Designing a minibinder against a Bradyrhizobium chromosome segregation ATPase

The target was a chromosome segregation ATPase from Bradyrhizobium, or possibly one domain of it. Its site was mainly helical, a largely hydrophobic surface interspersed with charged residues.

Target sequence: MFGKDDLVDNLSRDLDRARGRRDALASEATTLTAQIAEIEARLIEEKKRRERERVLSEIEMIKTRVKQAAGAFAPVVDGLSSAIESAAAVVPEARELNSFLVSVATEIDSVLDPLLRELDQRADAVRSGQAALDLPSSAVEAPPVELPKDTNERLLRFPAWLSRDKEPDKKETAESPRSTAA

The starting binder was a 63-residue protein that laid two helices against this surface.

Starting sequence: MSEEEELAELLAQVLEALAEMEREFEELGEDAGEVIEKLREARRSARIIYDALMEVIRERRRR

Folding the sequences together gives this model.
Amino acid sequence: MFGKDDLVDNLSRDLDRARGRRDALASEATTLTAQIAEIEARLIEEKKRRERERVLSEIEMIKTRVKQAAGAFAPVVDGLSSAIESAAAVVPEARELNSFLVSVATEIDSVLDPLLRELDQRADAVRSGQAALDLPSSAVEAPPVELPKDTNERLLRFPAWLSRDKEPDKKETAESPRSTAA
Amino acid sequence: MSEEEELAELLAQVLEALAEMEREFEELGEDAGEVIEKLREARRSARIIYDALMEVIRERRRR
Repeated sequence: MFGKDDLVDNLSRDLDRARGRRDALASEATTLTAQIAEIEARLIEEKKRRERERVLSEIEMIKTRVKQAAGAFAPVVDGLSSAIESAAAVVPEARELNSFLVSVATEIDSVLDPLLRELDQRADAVRSGQAALDLPSSAVEAPPVELPKDTNERLLRFPAWLSRDKEPDKKETAESPRSTAA
Repeated sequence: MSEEEELAELLAQVLEALAEMEREFEELGEDAGEVIEKLREARRSARIIYDALMEVIRERRRR
């Protein structure tokens, strides 16, 4: 009889300790699970941040290219104008081309500031997370630039010789759709 | 409609006009070598602007 109560008491204490260790381990597992979830969320946000940086870098590259090209066009037209005046007796249509190019240079200037502003607005939207992160991955294909000359007489001031669509062989325009898989 | 799309159309016409004028000077002889070089330079410059505009237009259409 003696010793039974001690045995029961020892088993009760061992059970209480085992429950205490179980509860402590469960609490730590919960804490570790939360820490893992936080780390995973931070990794996802870092990946998104790097994608935004990539998109912003591409927008800046486009802005720089547009600004440089637009700034270079008028001096190039001026140089061509000088060369044409030195040699123009042979091709009289060159003066008409020069007038057309001067008007195009004016159009470039009028488009430049709104264009750069639009690119800035897009960069701001990307920074704030309001814009999609899928950029045009590359220049997809050659633009279908084949402009018909006589179809739009409405308000464009083309050189007359440019609109002279004689149809004879069309100067080997891109009539052969060049799919040079090679 | 947009000013960028209209400018892109004008630049496409510029590229065509410069190519045609270059061929005319080449056919008339080589005394126009400086004109031909300037035509090529203008064509390269216009192509760069055109390509950049098309990138902007294409991006806008994706939205």

Each round altered the working design, meaning the best binder found up to that point. Every structure, and every gain, loss or lack of effect described here, was computed rather than measured.

1. A17L, in the binder's first helix, made binding far less likely by the model. Alanine had rested against target W161 and L162, whereas the leucine variant could not be placed reliably. There may have been too little room for a larger side chain.

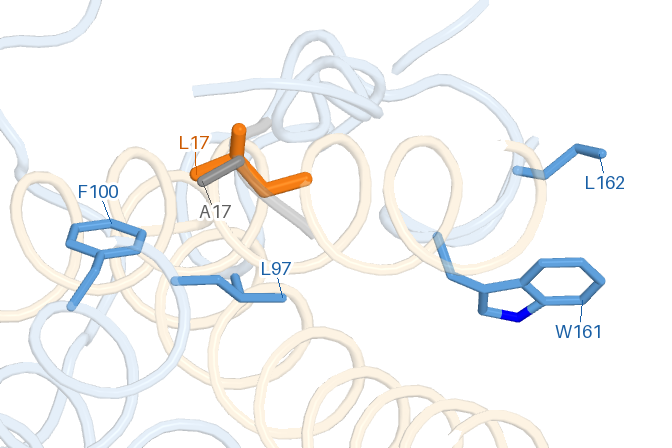
A17L near target L97, F100, W161 and L162, with the old side chain in gray, the new one in orange and target residues in blue. Dashes in these pictures mark polar contacts in a single prediction; a bond that most other predictions lack is treated as absent in the text.

2. With E34R, in the second helix, the design was predicted to be much less likely to bind. The glutamate had touched target A83, and the variant gave no dependable complex. That modest contact did not explain so large a loss.

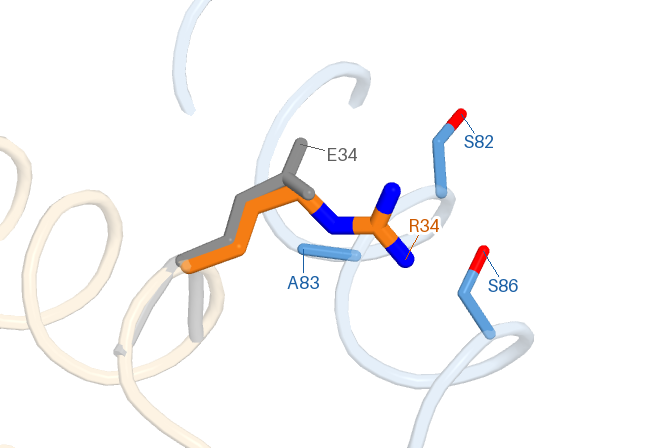
E34R, overlaid on the earlier pose, beside target S82, A83 and S86.

3. L10R and Y50N, one in each helix, together lowered the modelled likelihood of binding. Binder L10 had lain against target F100, and Y50 against target P143; the variant's position was uncertain. Both substitutions gave up nonpolar surface, so either could have been responsible.

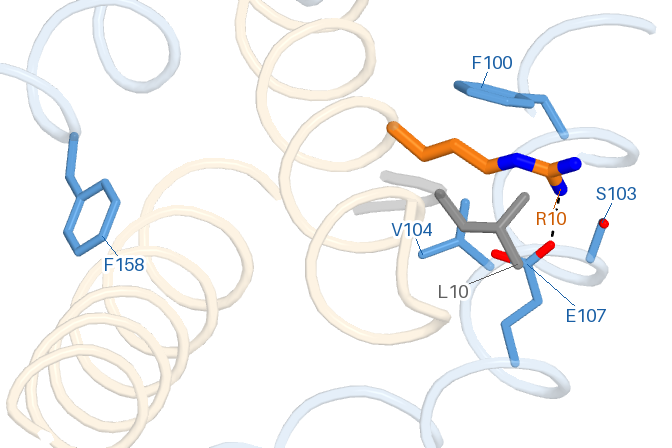
L10R among target F100, V104, E107 and F158.

4. Pairing L11N in the first helix with S45M in the second left binding far less likely in the model. Binder L11 had only grazed target V104 and I108, as S45 had target A69, A72, F73 and V76. No trustworthy arrangement emerged, and lost hydrophobicity could not be separated from added bulk as the cause.

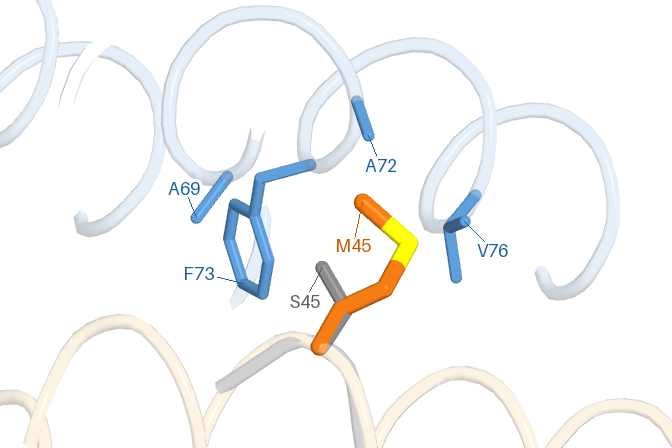
S45M, overlaid on the earlier pose, with target A69, A72, F73 and V76.

5. E24R, in the first helix, made the design more likely to bind, by the model, and was carried forward. The glutamate had sat near the like charge of target E93, whereas arginine formed salt bridges with target E93 and D165. Turning repulsion into attraction probably explained the gain. Elsewhere, binder E3, L10 and F25 gained contacts with target V111, V104 and A87, respectively, while binder E59 left target P136.

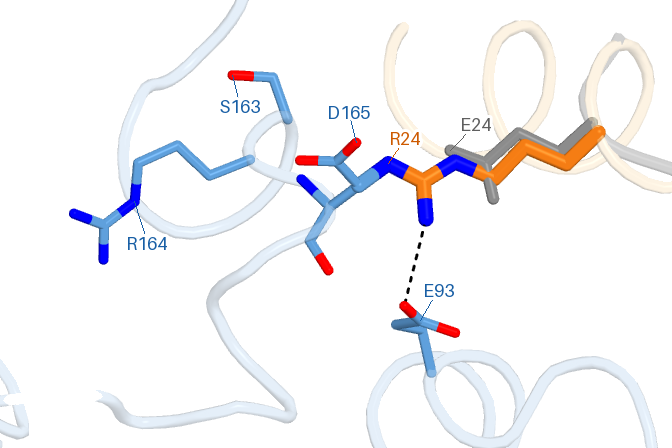
E24R near target E93 and D165, with the old binder overlaid on the new pose.

6. The computed likelihood of binding hardly moved with E41K, in the second helix, and the substitution was not kept. Both side chains leaned on target V76, presumably through their hydrocarbon stems, which would make charge unimportant here. The binder shifted, trading some contacts elsewhere for others.

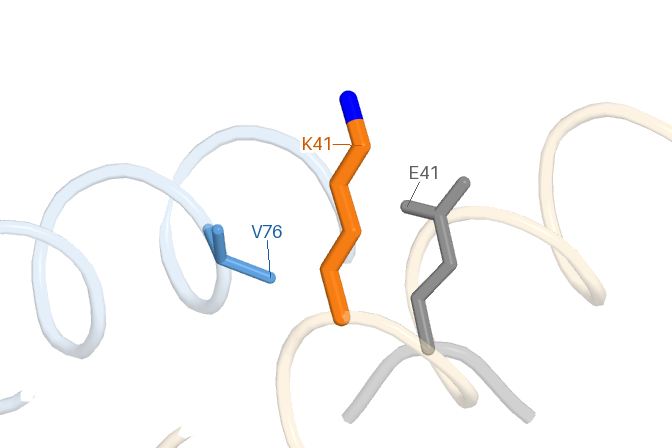
E41K beside target V76.

7. R24L made predicted binding far less likely. Leucine could not replace arginine's salt bridges to target E93 and D165, and the binder found no convincing placement. A purely hydrophobic side chain appeared ill suited to this acidic patch.

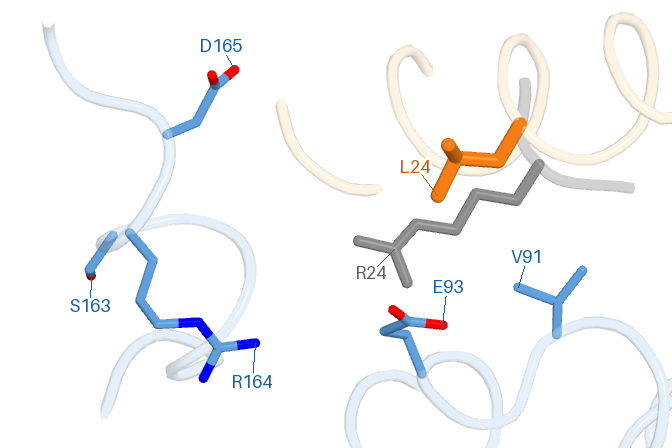
R24L with target V91, E93 and D165.

8. The model judged a design with L10M and R24S much less likely to bind. Methionine kept leucine's contacts with target F100, V104 and E107, but serine made no lasting contact in place of the salt bridges. The binder also moved, losing contacts near its N terminus. R24S seemed the likelier cause, although it was not tested alone.

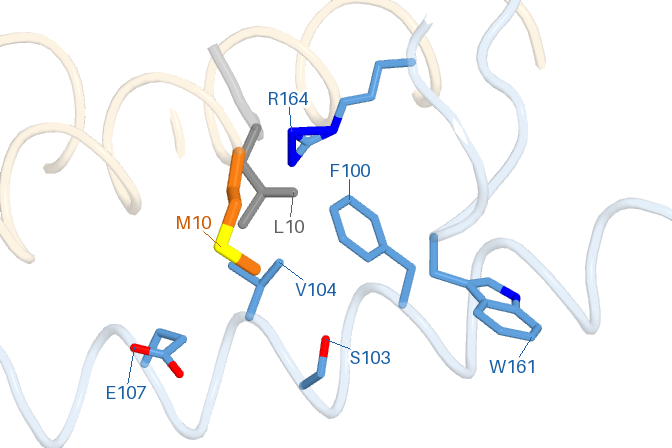
L10M against target F100, V104 and E107.

9. R24D sharply reduced the modelled likelihood of binding, and the variant's placement was unreliable. Aspartate returned a negative charge to a position that had bridged to target E93 and D165, probably restoring the repulsion.

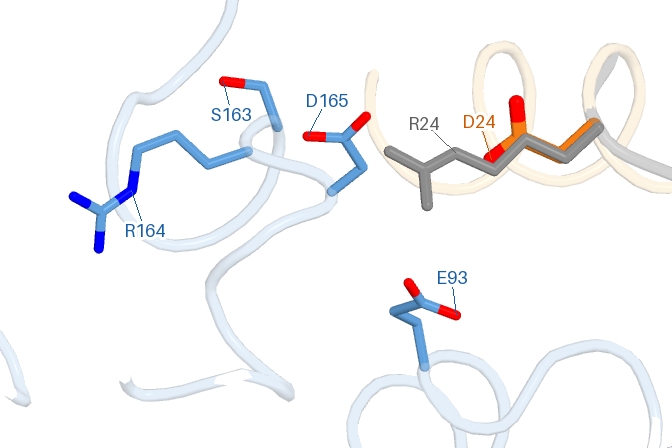
R24D, overlaid on the earlier pose, near target E93 and D165.

10. After L53Y, in the second helix, binding was computed to be less likely. Leucine had contacted target L112; tyrosine met target L115 instead, and binder E3 lost touch with target V111. The larger, more polar ring may have fitted these aliphatic residues less well.

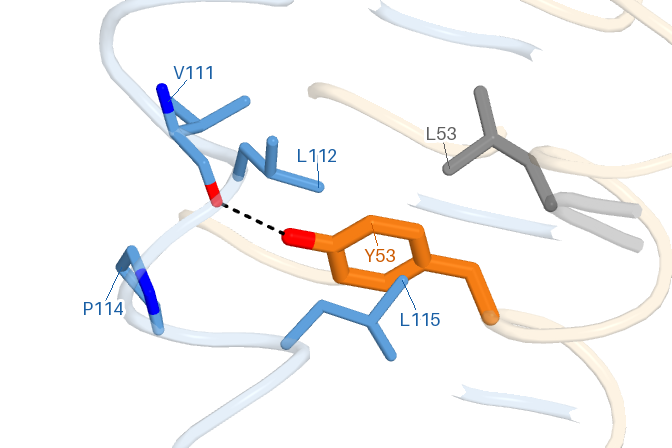
L53Y among target V111, L112, P114 and L115.

11. E20R, in the first helix, raised the predicted likelihood of binding and joined the working design. By this stage the glutamate only brushed target S163, whereas arginine hydrogen-bonded to the backbone of target L162. A long donor side chain plausibly supplied what glutamate could not. The gain came despite a shift that took binder E59 out of its salt bridge with target R122 and close to the like-charged target E58.

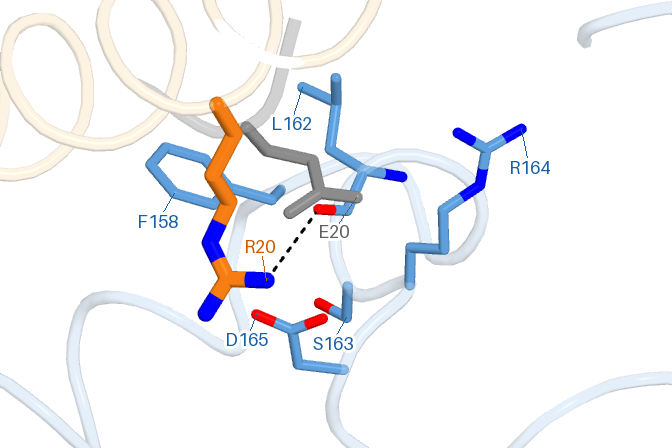
E20R beside target L162, S163 and D165.

12. F25Y, in the first helix, left the design about as likely to bind, by the model, and was not adopted. Tyrosine kept phenylalanine's contacts with target V91 and A94 but lost target A87. In the shifted complex, binder M21 reached target V91 and binder V35 reached target I84, perhaps compensating.

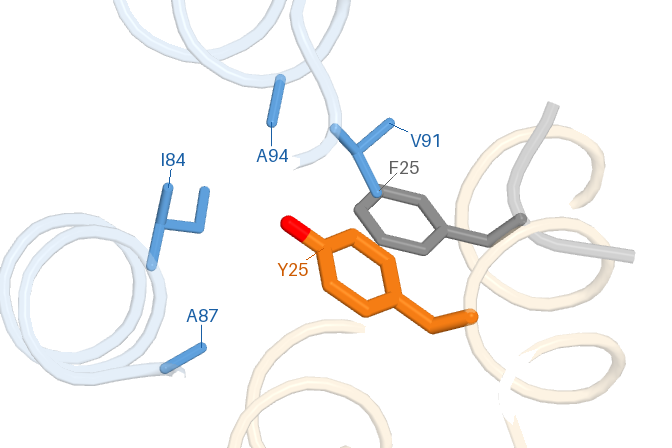
F25Y with target I84, A87, V91 and A94.

13. Q13R, also in the first helix, made little difference to the computed chance of binding, so glutamine stayed. It had hydrogen-bonded to the backbone of target R154 and lain against target R154, L155 and F158. Arginine retained only F158 among these, but bonded to the backbone of target K149, while binder L10 picked up target L155. The exchange was apparently even.

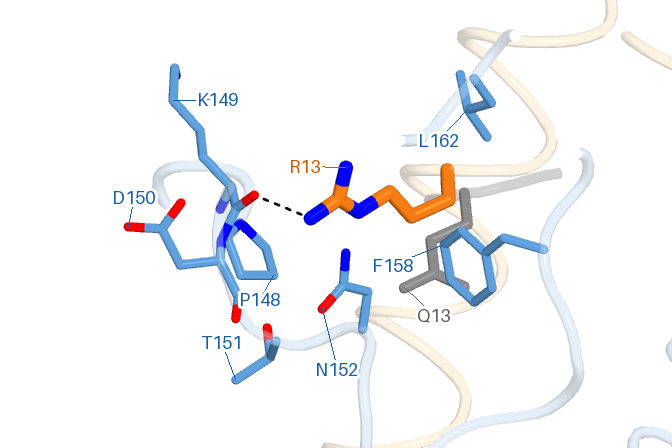
Q13R near target K149, F158 and L162.

14. Together, E4K and V14W in the first helix made binding far less likely, according to the model. Binder E4 had touched target V111 near the like charge of target E118, and V14 had nestled among target F100, L101 and V104. The variant had no credible placement. Tryptophan may have overfilled the valine's hydrophobic niche, but neither substitution was isolated.

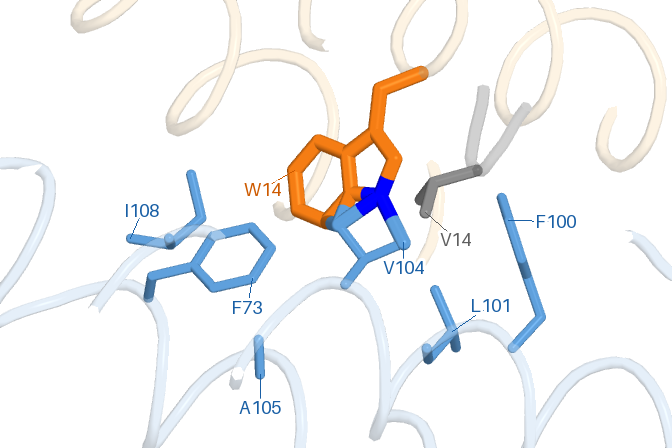
V14W among target F73, F100, L101, V104 and I108.

15. With R60E, near the end of the second helix, modelled binding was about as likely as before, and arginine was retained. A salt bridge to target E118 became a close approach of like charges. Either the bridge mattered little, or new contacts in the shifted complex, binder L11 with target I108 and binder A17 with target W161, offset its loss.

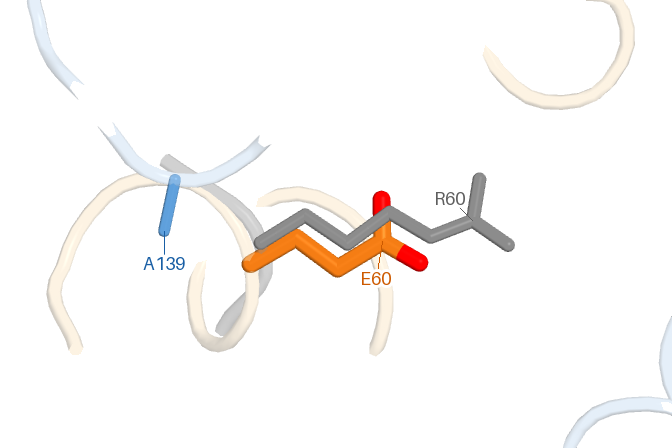
R60E with target A139, the old binder overlaid on the new pose.

16. R24K left the predicted likelihood of binding essentially unchanged and was not kept. Arginine by now bridged only to target E93, and lysine did the same. Given the losses with leucine, aspartate and the serine-containing pair, positive charge seemed to be what this position needed.

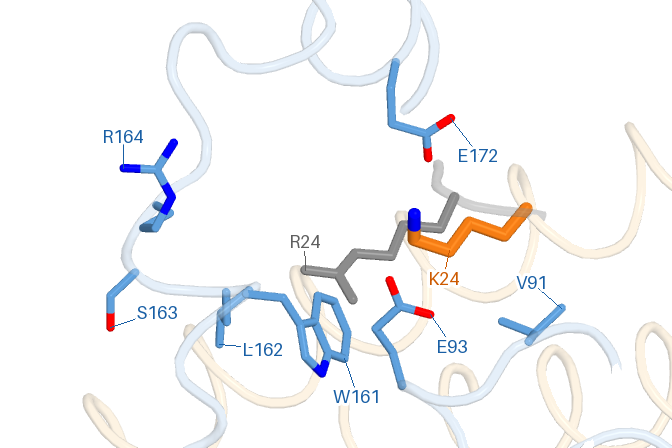
R24K near target V91, E93 and W161.

17. The model found S45A, in the second helix, about equally likely to bind, so serine remained. Serine had skimmed target A69, A72 and F73; alanine settled against F73, as did the neighbouring binder A46. Either small side chain appeared acceptable, with no evident benefit from the closer packing.

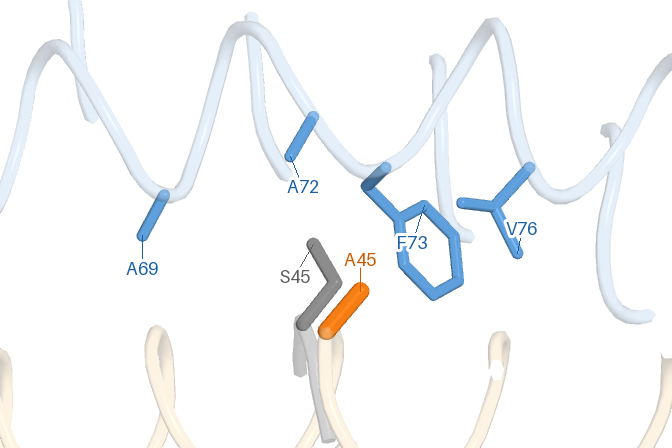
S45A beside target A69, A72, F73 and V76.

18. E4F and E59D, at opposite ends of the binder sequence, made the design more likely to bind, by the model, and both were kept. Binder E4 had touched target V111 close to the acidic target E118; phenylalanine removed that like charge and spread across target V111, P114, L115 and E118. Binder E59 had lain near target E58, whereas the shorter aspartate formed a salt bridge with target R122. Either substitution, or both, could have produced the gain. The accompanying shift added some packing but separated binder I49 from target F73 and broke the bridge between binder E55 and target R65.

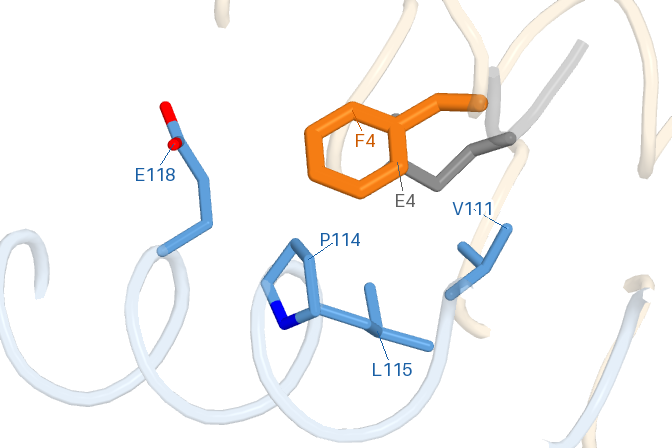
E4F against target V111, P114, L115 and E118.

The best design overall carried E4F, E20R, E24R and E59D. By the model, it was far more likely to bind than the starting design, and its interface was predicted with confidence.

Final sequence: MSEFEELAELLAQVLEALARMERRFEELGEDAGEVIEKLREARRSARIIYDALMEVIRDRRRR

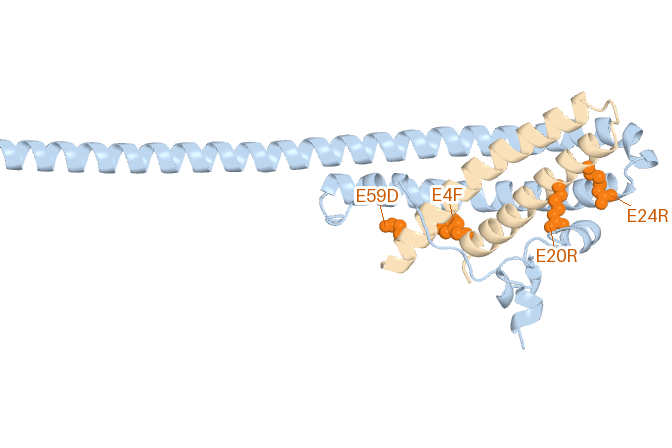
The whole final complex, with the target in pale blue, the binder in pale orange and side chains that differ from the start as orange spheres.

The predictions favored a hydrophobic binder face supported by well-placed charges. In the first helix, binder L7, L10 and V14 covered the target stretch from F100 to V111, while M21, F25 and L28 gathered around target V91. In the second, binder L39 met target L80, I48 and I49 met target A69, and L53 and V56 met target L115.

The clearest preference was for arginine or lysine at binder position 24, opposite target E93. Arginine was also favored at position 20, within reach of the backbone of target L162. Phenylalanine at position 4 and aspartate at 59 were supported only as a pair. Binder positions 13, 25, 41 and 60 tolerated the alternatives tried, and position 45 accepted serine or alanine.

The predictions argued against an acidic residue or leucine at binder position 24, leucine at 17, arginine at 34 and tyrosine at 53. Paired substitutions suggested, less securely, avoiding a charge at position 10, asparagine at 11 or 50, and bulky side chains at 14 or 45.